# Shaping a minibinder against a plant glutathione S-transferase

The binder covers a mostly helical surface of a flowering-plant glutathione S-transferase, where aromatic and aliphatic side chains lie among lysines, arginines and short stretches of loop. All structures and outcomes here are predictions, with no binding experiment behind them.

Target sequence: MIGAIRAMNSGLSVDNYCSVVTVGRKTWATKGEELEAAKMEFIETYKILEGELGDKPYFGGENFGYLDVALIPFYSWFYAYEIFGNFNIETQCPKIVAWAKRCMKRASVSKSLADFHKVHEYALKLRKKHGID

Starting minibinder, 93 residues: MSNEKIRKFILRLARRLKEDMKENGVYNPEVDKFIEKVENASDEELREIFKELMEEEGPALVANIKSEGGFLAKNKEEAEEIWEFFDEFVDEI

Here is the predicted structure of the unmutated complex.
Amino acid sequence: MIGAIRAMNSGLSVDNYCSVVTVGRKTWATKGEELEAAKMEFIETYKILEGELGDKPYFGGENFGYLDVALIPFYSWFYAYEIFGNFNIETQCPKIVAWAKRCMKRASVSKSLADFHKVHEYALKLRKKHGID
Amino acid sequence: MSNEKIRKFILRLARRLKEDMKENGVYNPEVDKFIEKVENASDEELREIFKELMEEEGPALVANIKSEGGFLAKNKEEAEEIWEFFDEFVDEI
């Protein structure tokens, strides 16, 4: 809800933002064939975002903007997603990873994003509570 | 974790979003509807909102972004408080 409200004001459709949330959750919350399907949905979702990004350095255009603020937090989860799904996001969605790395060059982003290892530990606890591991 | 602590936490985040939206000239009345929903939520409804927030938006909420327009934490101390809420949520489910 909070992120969806933020996305509405930034020009990204609520549906695209909700898809990002959904495929992220499925990547840690499923296994087996469901996980393989979730990985395909993840890649498709982020390729749609690559289309929205186009040739722009940021979703906000030439400058880091409000939509970039709404989306960059998910980069802190990529480490966990790659471990659980056994896949490489950069290979599949190179423009998104390039965008995320550009955002990370900003001190405000790199100092603020959640620690990738703490996010992975949080996700492991969630998986255990949901009976995945 | 008490229902009152959960309500305060969610309202703090939503009110921060409202402030941030106004400062950036992008105010949307949907934030007021969400605040009202949380303020009026029964204990059961509040717990459902909290679970959905933590599991669906958890990725975005665990980010400790203090961006040029961010709102989740004002400083390192507040970020640690937010992580404590995440840890308590996981312990309770």

Each step mutates the incumbent, the best design so far, and only improvements are carried forward.

## Step 1: E55Q and A60W

In binder helix 3, E55 hydrogen-bonds to target H130, and A60 rests on target P73 and F74. What happens with a neutral amide at 55 and a bulky ring at 60?

Result: A predicted loss. W60 adds contacts with target R6, Y17 and A70, while Q55's backbone bonds to target R25. The pose shifts, and contacts with target I5 and N9 are lost. Bulk may displace the binder, but neither mutation is tested alone.

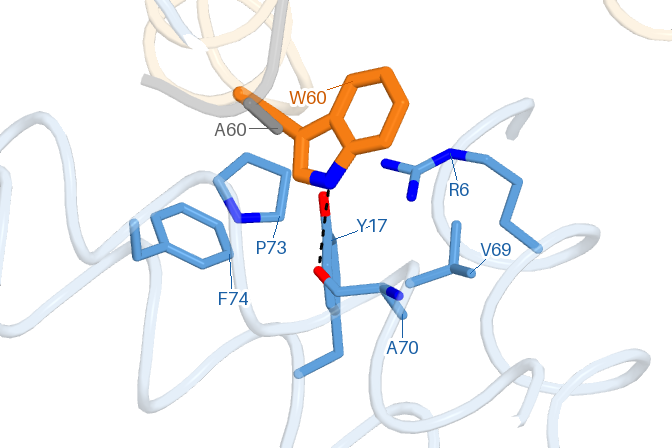
A60W among target R6, Y17, P73 and F74, with the old side chain gray, the new one orange and the target blue. Here and below, any dashes link polar atoms that lie close in one sampled model; the description keeps to bonds found in a majority of the models.

## Step 2: I65V

Binder loop residue I65 only grazes target V69, I72 and S112. Does removing one carbon matter?

Result: It is expected to hurt. V65 brushes target S112 and A114, and new contacts form nearby, but packing on target I5, M8 and N9 diminishes. The loop may influence how the whole binder sits.

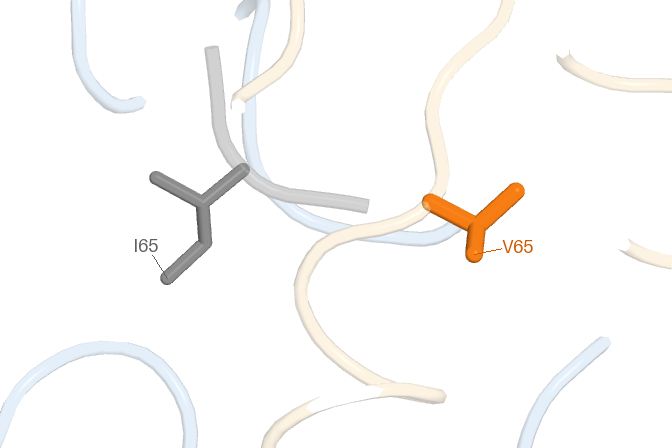
I65V, with the old binder laid onto the new pose and no target residue near enough to draw.

## Step 3: N24D

N24, in binder helix 1, lightly touches target Y66. What does a negative charge do here?

Result: The variant is less likely to bind, by the model. D24 keeps the faint contact, while hydrogen bonds from other binder residues to target Y66, Y122 and H130 disappear. The local contact does not explain why.

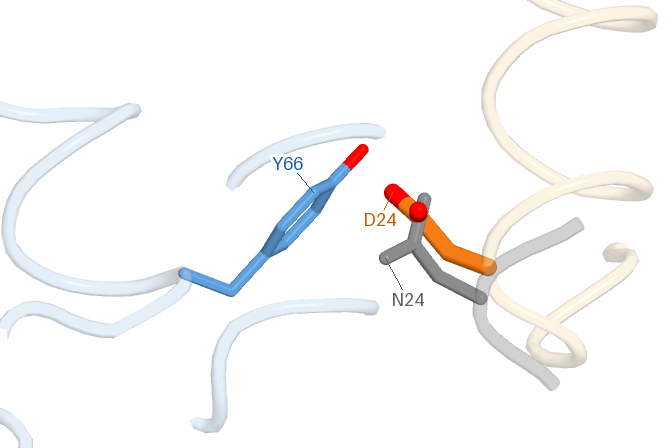
N24D beside target Y66.

## Step 4: P59E and A63G

In binder helix 3, P59 lies against target W77 and A63 against target P73. What follows when they become glutamate and glycine?

Result: A predicted gain, and both mutations enter the incumbent. E59 forms a salt bridge with target R25 and adds a backbone hydrogen bond to W77. G63's backbone bonds to target S76 and A114. The pose shifts, taking binder V26 off target N9. Charge pairing and glycine's close approach may both contribute, but their shares are unknown.

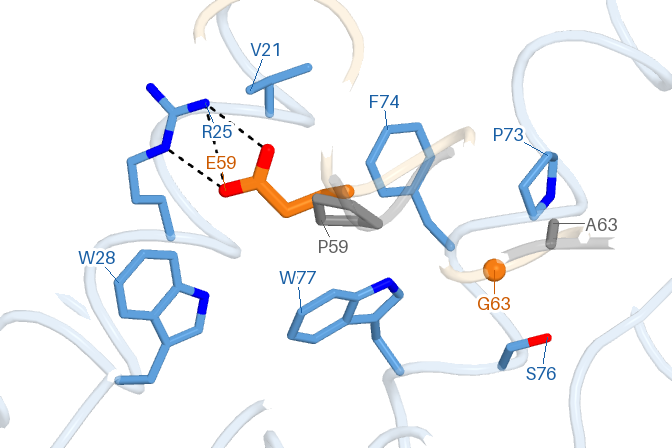
P59E and A63G near target R25, W28, P73, S76 and W77.

## Step 5: V31I

V31, in binder helix 2, now has no lasting target contact. Does a longer branched side chain change anything?

Result: The prediction is about level, so V31 stays. I31 also finds no stable partner, probably lying too far away.

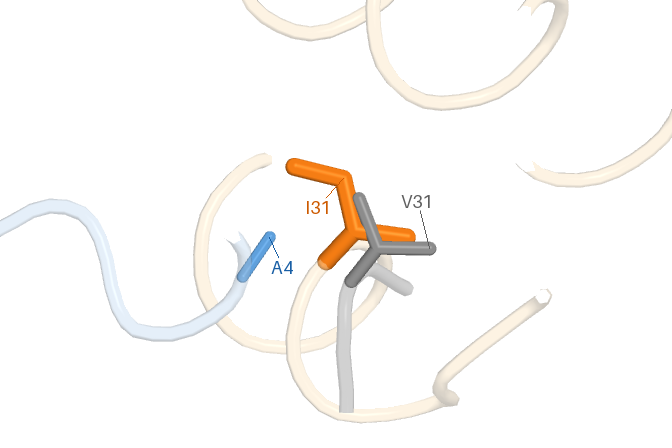
V31I near target A4.

## Step 6: V90M

V90, in binder helix 4, nestles against target Y122, K125 and L126. How does a long, flexible methionine compare?

Result: It is inferior by the score. M90 keeps those partners and reaches target K129, but binder W83 loses target V119 and binder D91 loses its bond to K129. The extra length may unsettle its neighbours.

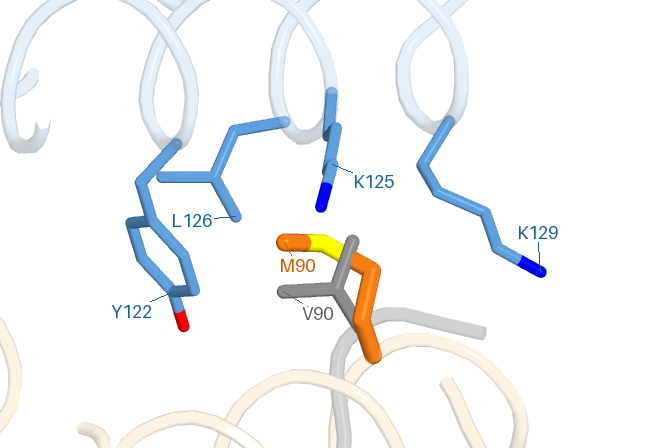
V90M against target Y122, K125, L126 and K129.

## Step 7: E56Y

E56, in binder helix 3, hydrogen-bonds to the backbone of target M1. What if it becomes aromatic?

Result: No clear predicted change, and E56 remains. Y56 settles on target C18 while binder E57 picks up M1, plausibly an even trade.

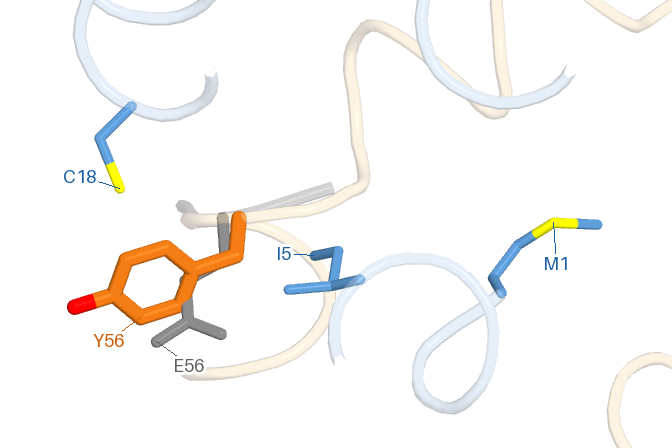
E56Y with target M1, I5 and C18.

## Step 8: K66F and W83R

Binder loop residue K66 bonds to the backbone of target S110 and lies along K111, S112 and L113. W83, in binder helix 4, covers target K118, V119 and Y122. What if the loop takes a ring and the helix a positive charge?

Result: A large predicted loss. Neither new residue holds a target contact, and binder F86 leaves Y122. Phenylalanine's side chain cannot replace the hydrogen bond, and arginine may be repelled by target K118. Either mutation, or both, could be responsible.

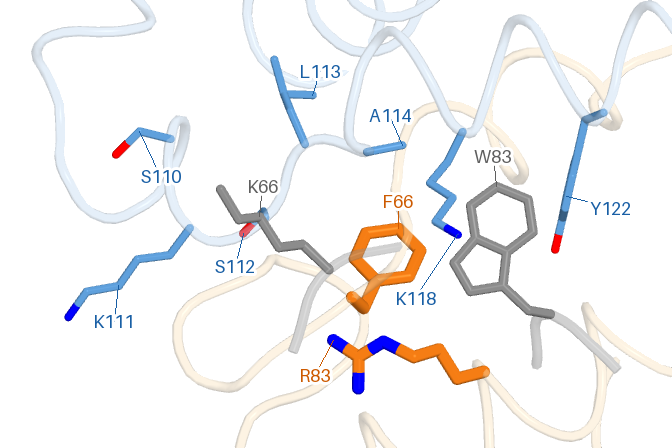
K66F and W83R with target S110 through A114, K118 and Y122.

## Step 9: E68D

Binder loop residue E68 has no persistent target partner in the incumbent. Does a shorter acid behave differently?

Result: The model finds them about equal, and E68 is retained. D68 merely skims target K111, apparently too lightly to matter.

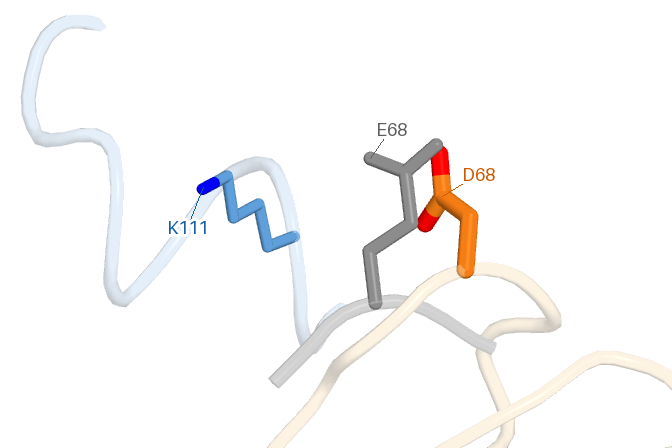
E68D near target K111.

## Step 10: E59I

E59, in binder helix 3, pairs with target R25 and both leans on and bonds to W77. How does a hydrophobic residue fare beside that ring?

Result: The design is far less likely to bind, by the model, which cannot place it reliably. Losing the salt bridge is a likely cause. The starting design docks with uncharged proline here, however, so isoleucine's branched shape may also fit poorly.

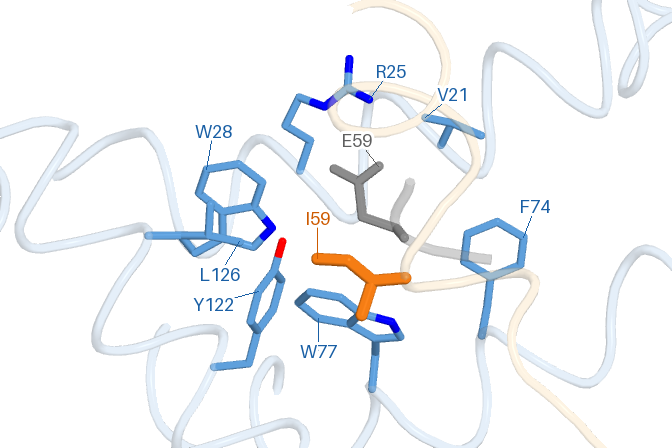
E59I laid onto the earlier design's pose, near target R25, W28, F74 and W77.

## Step 11: N64M

N64, in binder helix 3, sits against target P73. What comes of exchanging its amide for methionine's nonpolar chain?

Result: The mutation is expected to help and joins the incumbent. M64 touches the same proline, so the contacts alone offer no explanation. A nonpolar side chain may simply suit that hydrocarbon ring better.

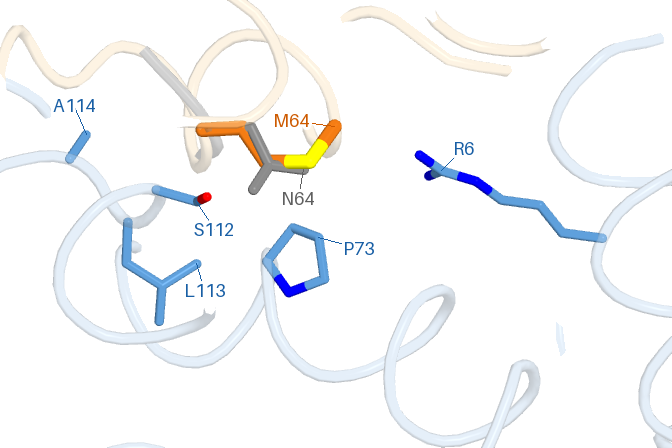
N64M among target R6, P73, S112, L113 and A114.

## Step 12: E57D

E57, in binder helix 3, touches target G3 and hydrogen-bonds to Y17. What happens when its reach shortens?

Result: A predicted tie, leaving E57 in place. D57 bonds instead to the backbone of target M1, I2 and G3, while binder F71 loses a bond to target S112. Gains and losses seem to cancel.

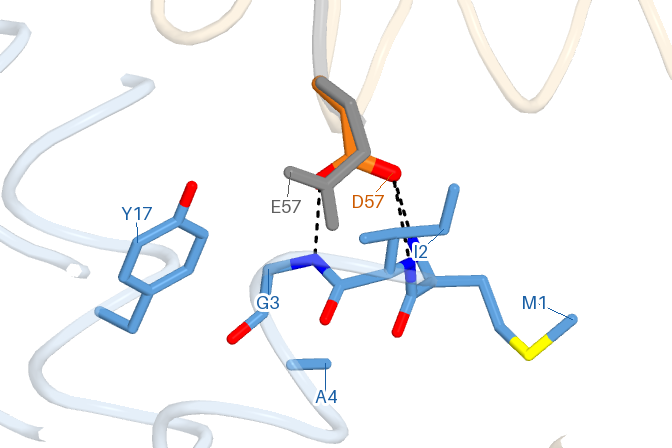
E57D with target M1, I2, G3 and Y17.

## Step 13: F86G

F86, in binder helix 4, meets target Y122. What does removing the side chain do?

Result: It is expected to hurt greatly, and no trustworthy pose emerges. Glycine removes the aromatic packing and probably weakens the helix that also carries binder W83 and V90.

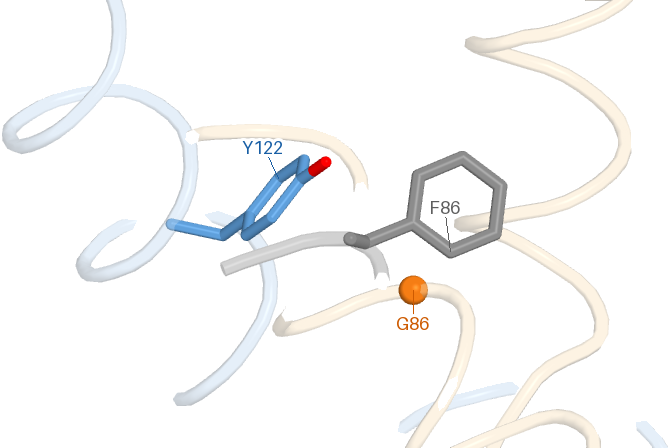
F86G beside target Y122.

## Step 14: K66N

Binder loop residue K66 runs along target K111, S112 and L113. How does a short, neutral amide do there?

Result: It is superior by the score and becomes part of the incumbent. N66 keeps that packing and hydrogen-bonds to the backbone of target S110, K111 and L113. This stretch seems to favor polar partners, consistent with phenylalanine finding no hold in step 8. Removing a positive charge near K111 may also help.

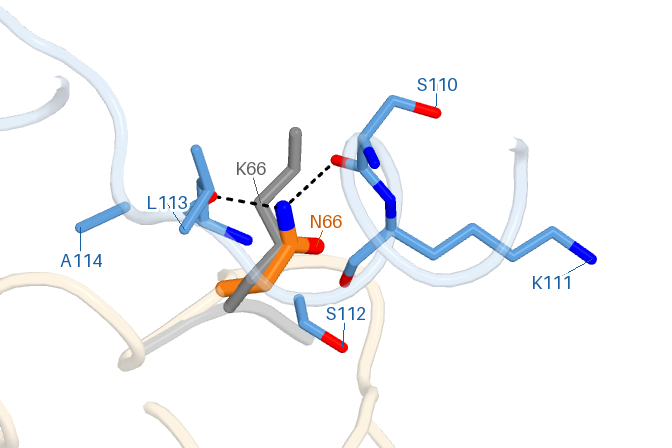
K66N alongside target S110 through A114.

## Step 15: D91E

D91, in binder helix 4, bonds through its backbone to target K129. Does a longer acid make a difference?

Result: Predicted binding is about unchanged, so D91 stays. E91 adds a salt bridge to K129, but binder V90 loses that lysine and binder W83 loses target V119, perhaps offsetting it.

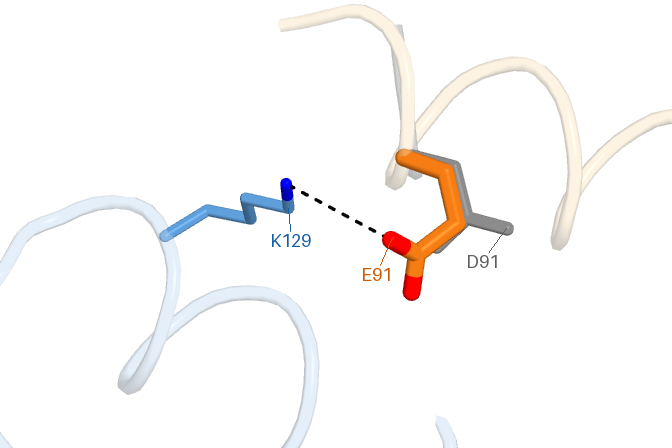
D91E beside target K129.

## Step 16: E52D

E52, in binder helix 3, makes no regular contact with the target. What does shortening it do?

Result: The model sees little difference, and E52 is kept. D52 is equally unengaged, which probably explains the indifference.

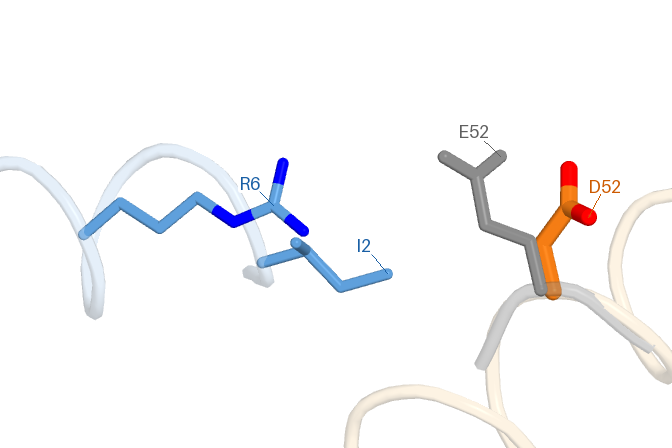
E52D with target I2 and R6.

## Step 17: F34M

F34, in binder helix 2, rests on target M1. What happens when a flexible chain replaces its ring?

Result: The variant is about as likely to bind, by the model, and F34 remains. M34 lets go of the target, suggesting that this contact contributes little.

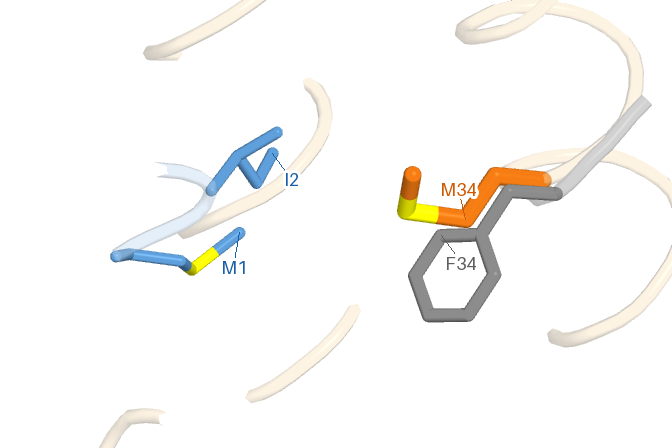
F34M near target M1 and I2.

## What this target wants

The best design carries P59E, A63G, N64M and K66N. By the model it is far more likely to bind than the start, and its interface is predicted with confidence.

Final sequence: MSNEKIRKFILRLARRLKEDMKENGVYNPEVDKFIEKVENASDEELREIFKELMEEEGEALVGMINSEGGFLAKNKEEAEEIWEFFDEFVDEI

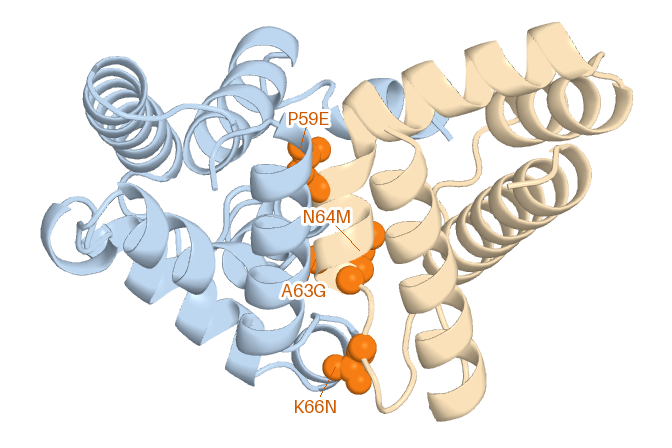
The final complex, with the target pale blue, the binder pale orange and the side chains that differ from the start as orange spheres.

In binder helix 3, the predictions favor glutamate at 59, facing target R25, W28 and W77. They favor it together with glycine at 63, whose backbone bonds to target S76 and A114. Small A60 sits on target F74, and nonpolar M64 on P73. In the following loop, a neutral amide at 66 suits the target backbone from S110 to L113.

In binder helix 4, the predictions favor aromatic W83 and F86 and compact V90 around target Y122, with D87 paired to target K125. The substitutions tried at binder positions 31, 34, 52, 56, 57, 68 and 91 matter little, even when they add contacts.

The predictions argue most strongly against isoleucine at 59, glycine at 86 and K66F combined with W83R. They also disfavor V90M, E55Q combined with A60W, and the seemingly mild I65V and N24D.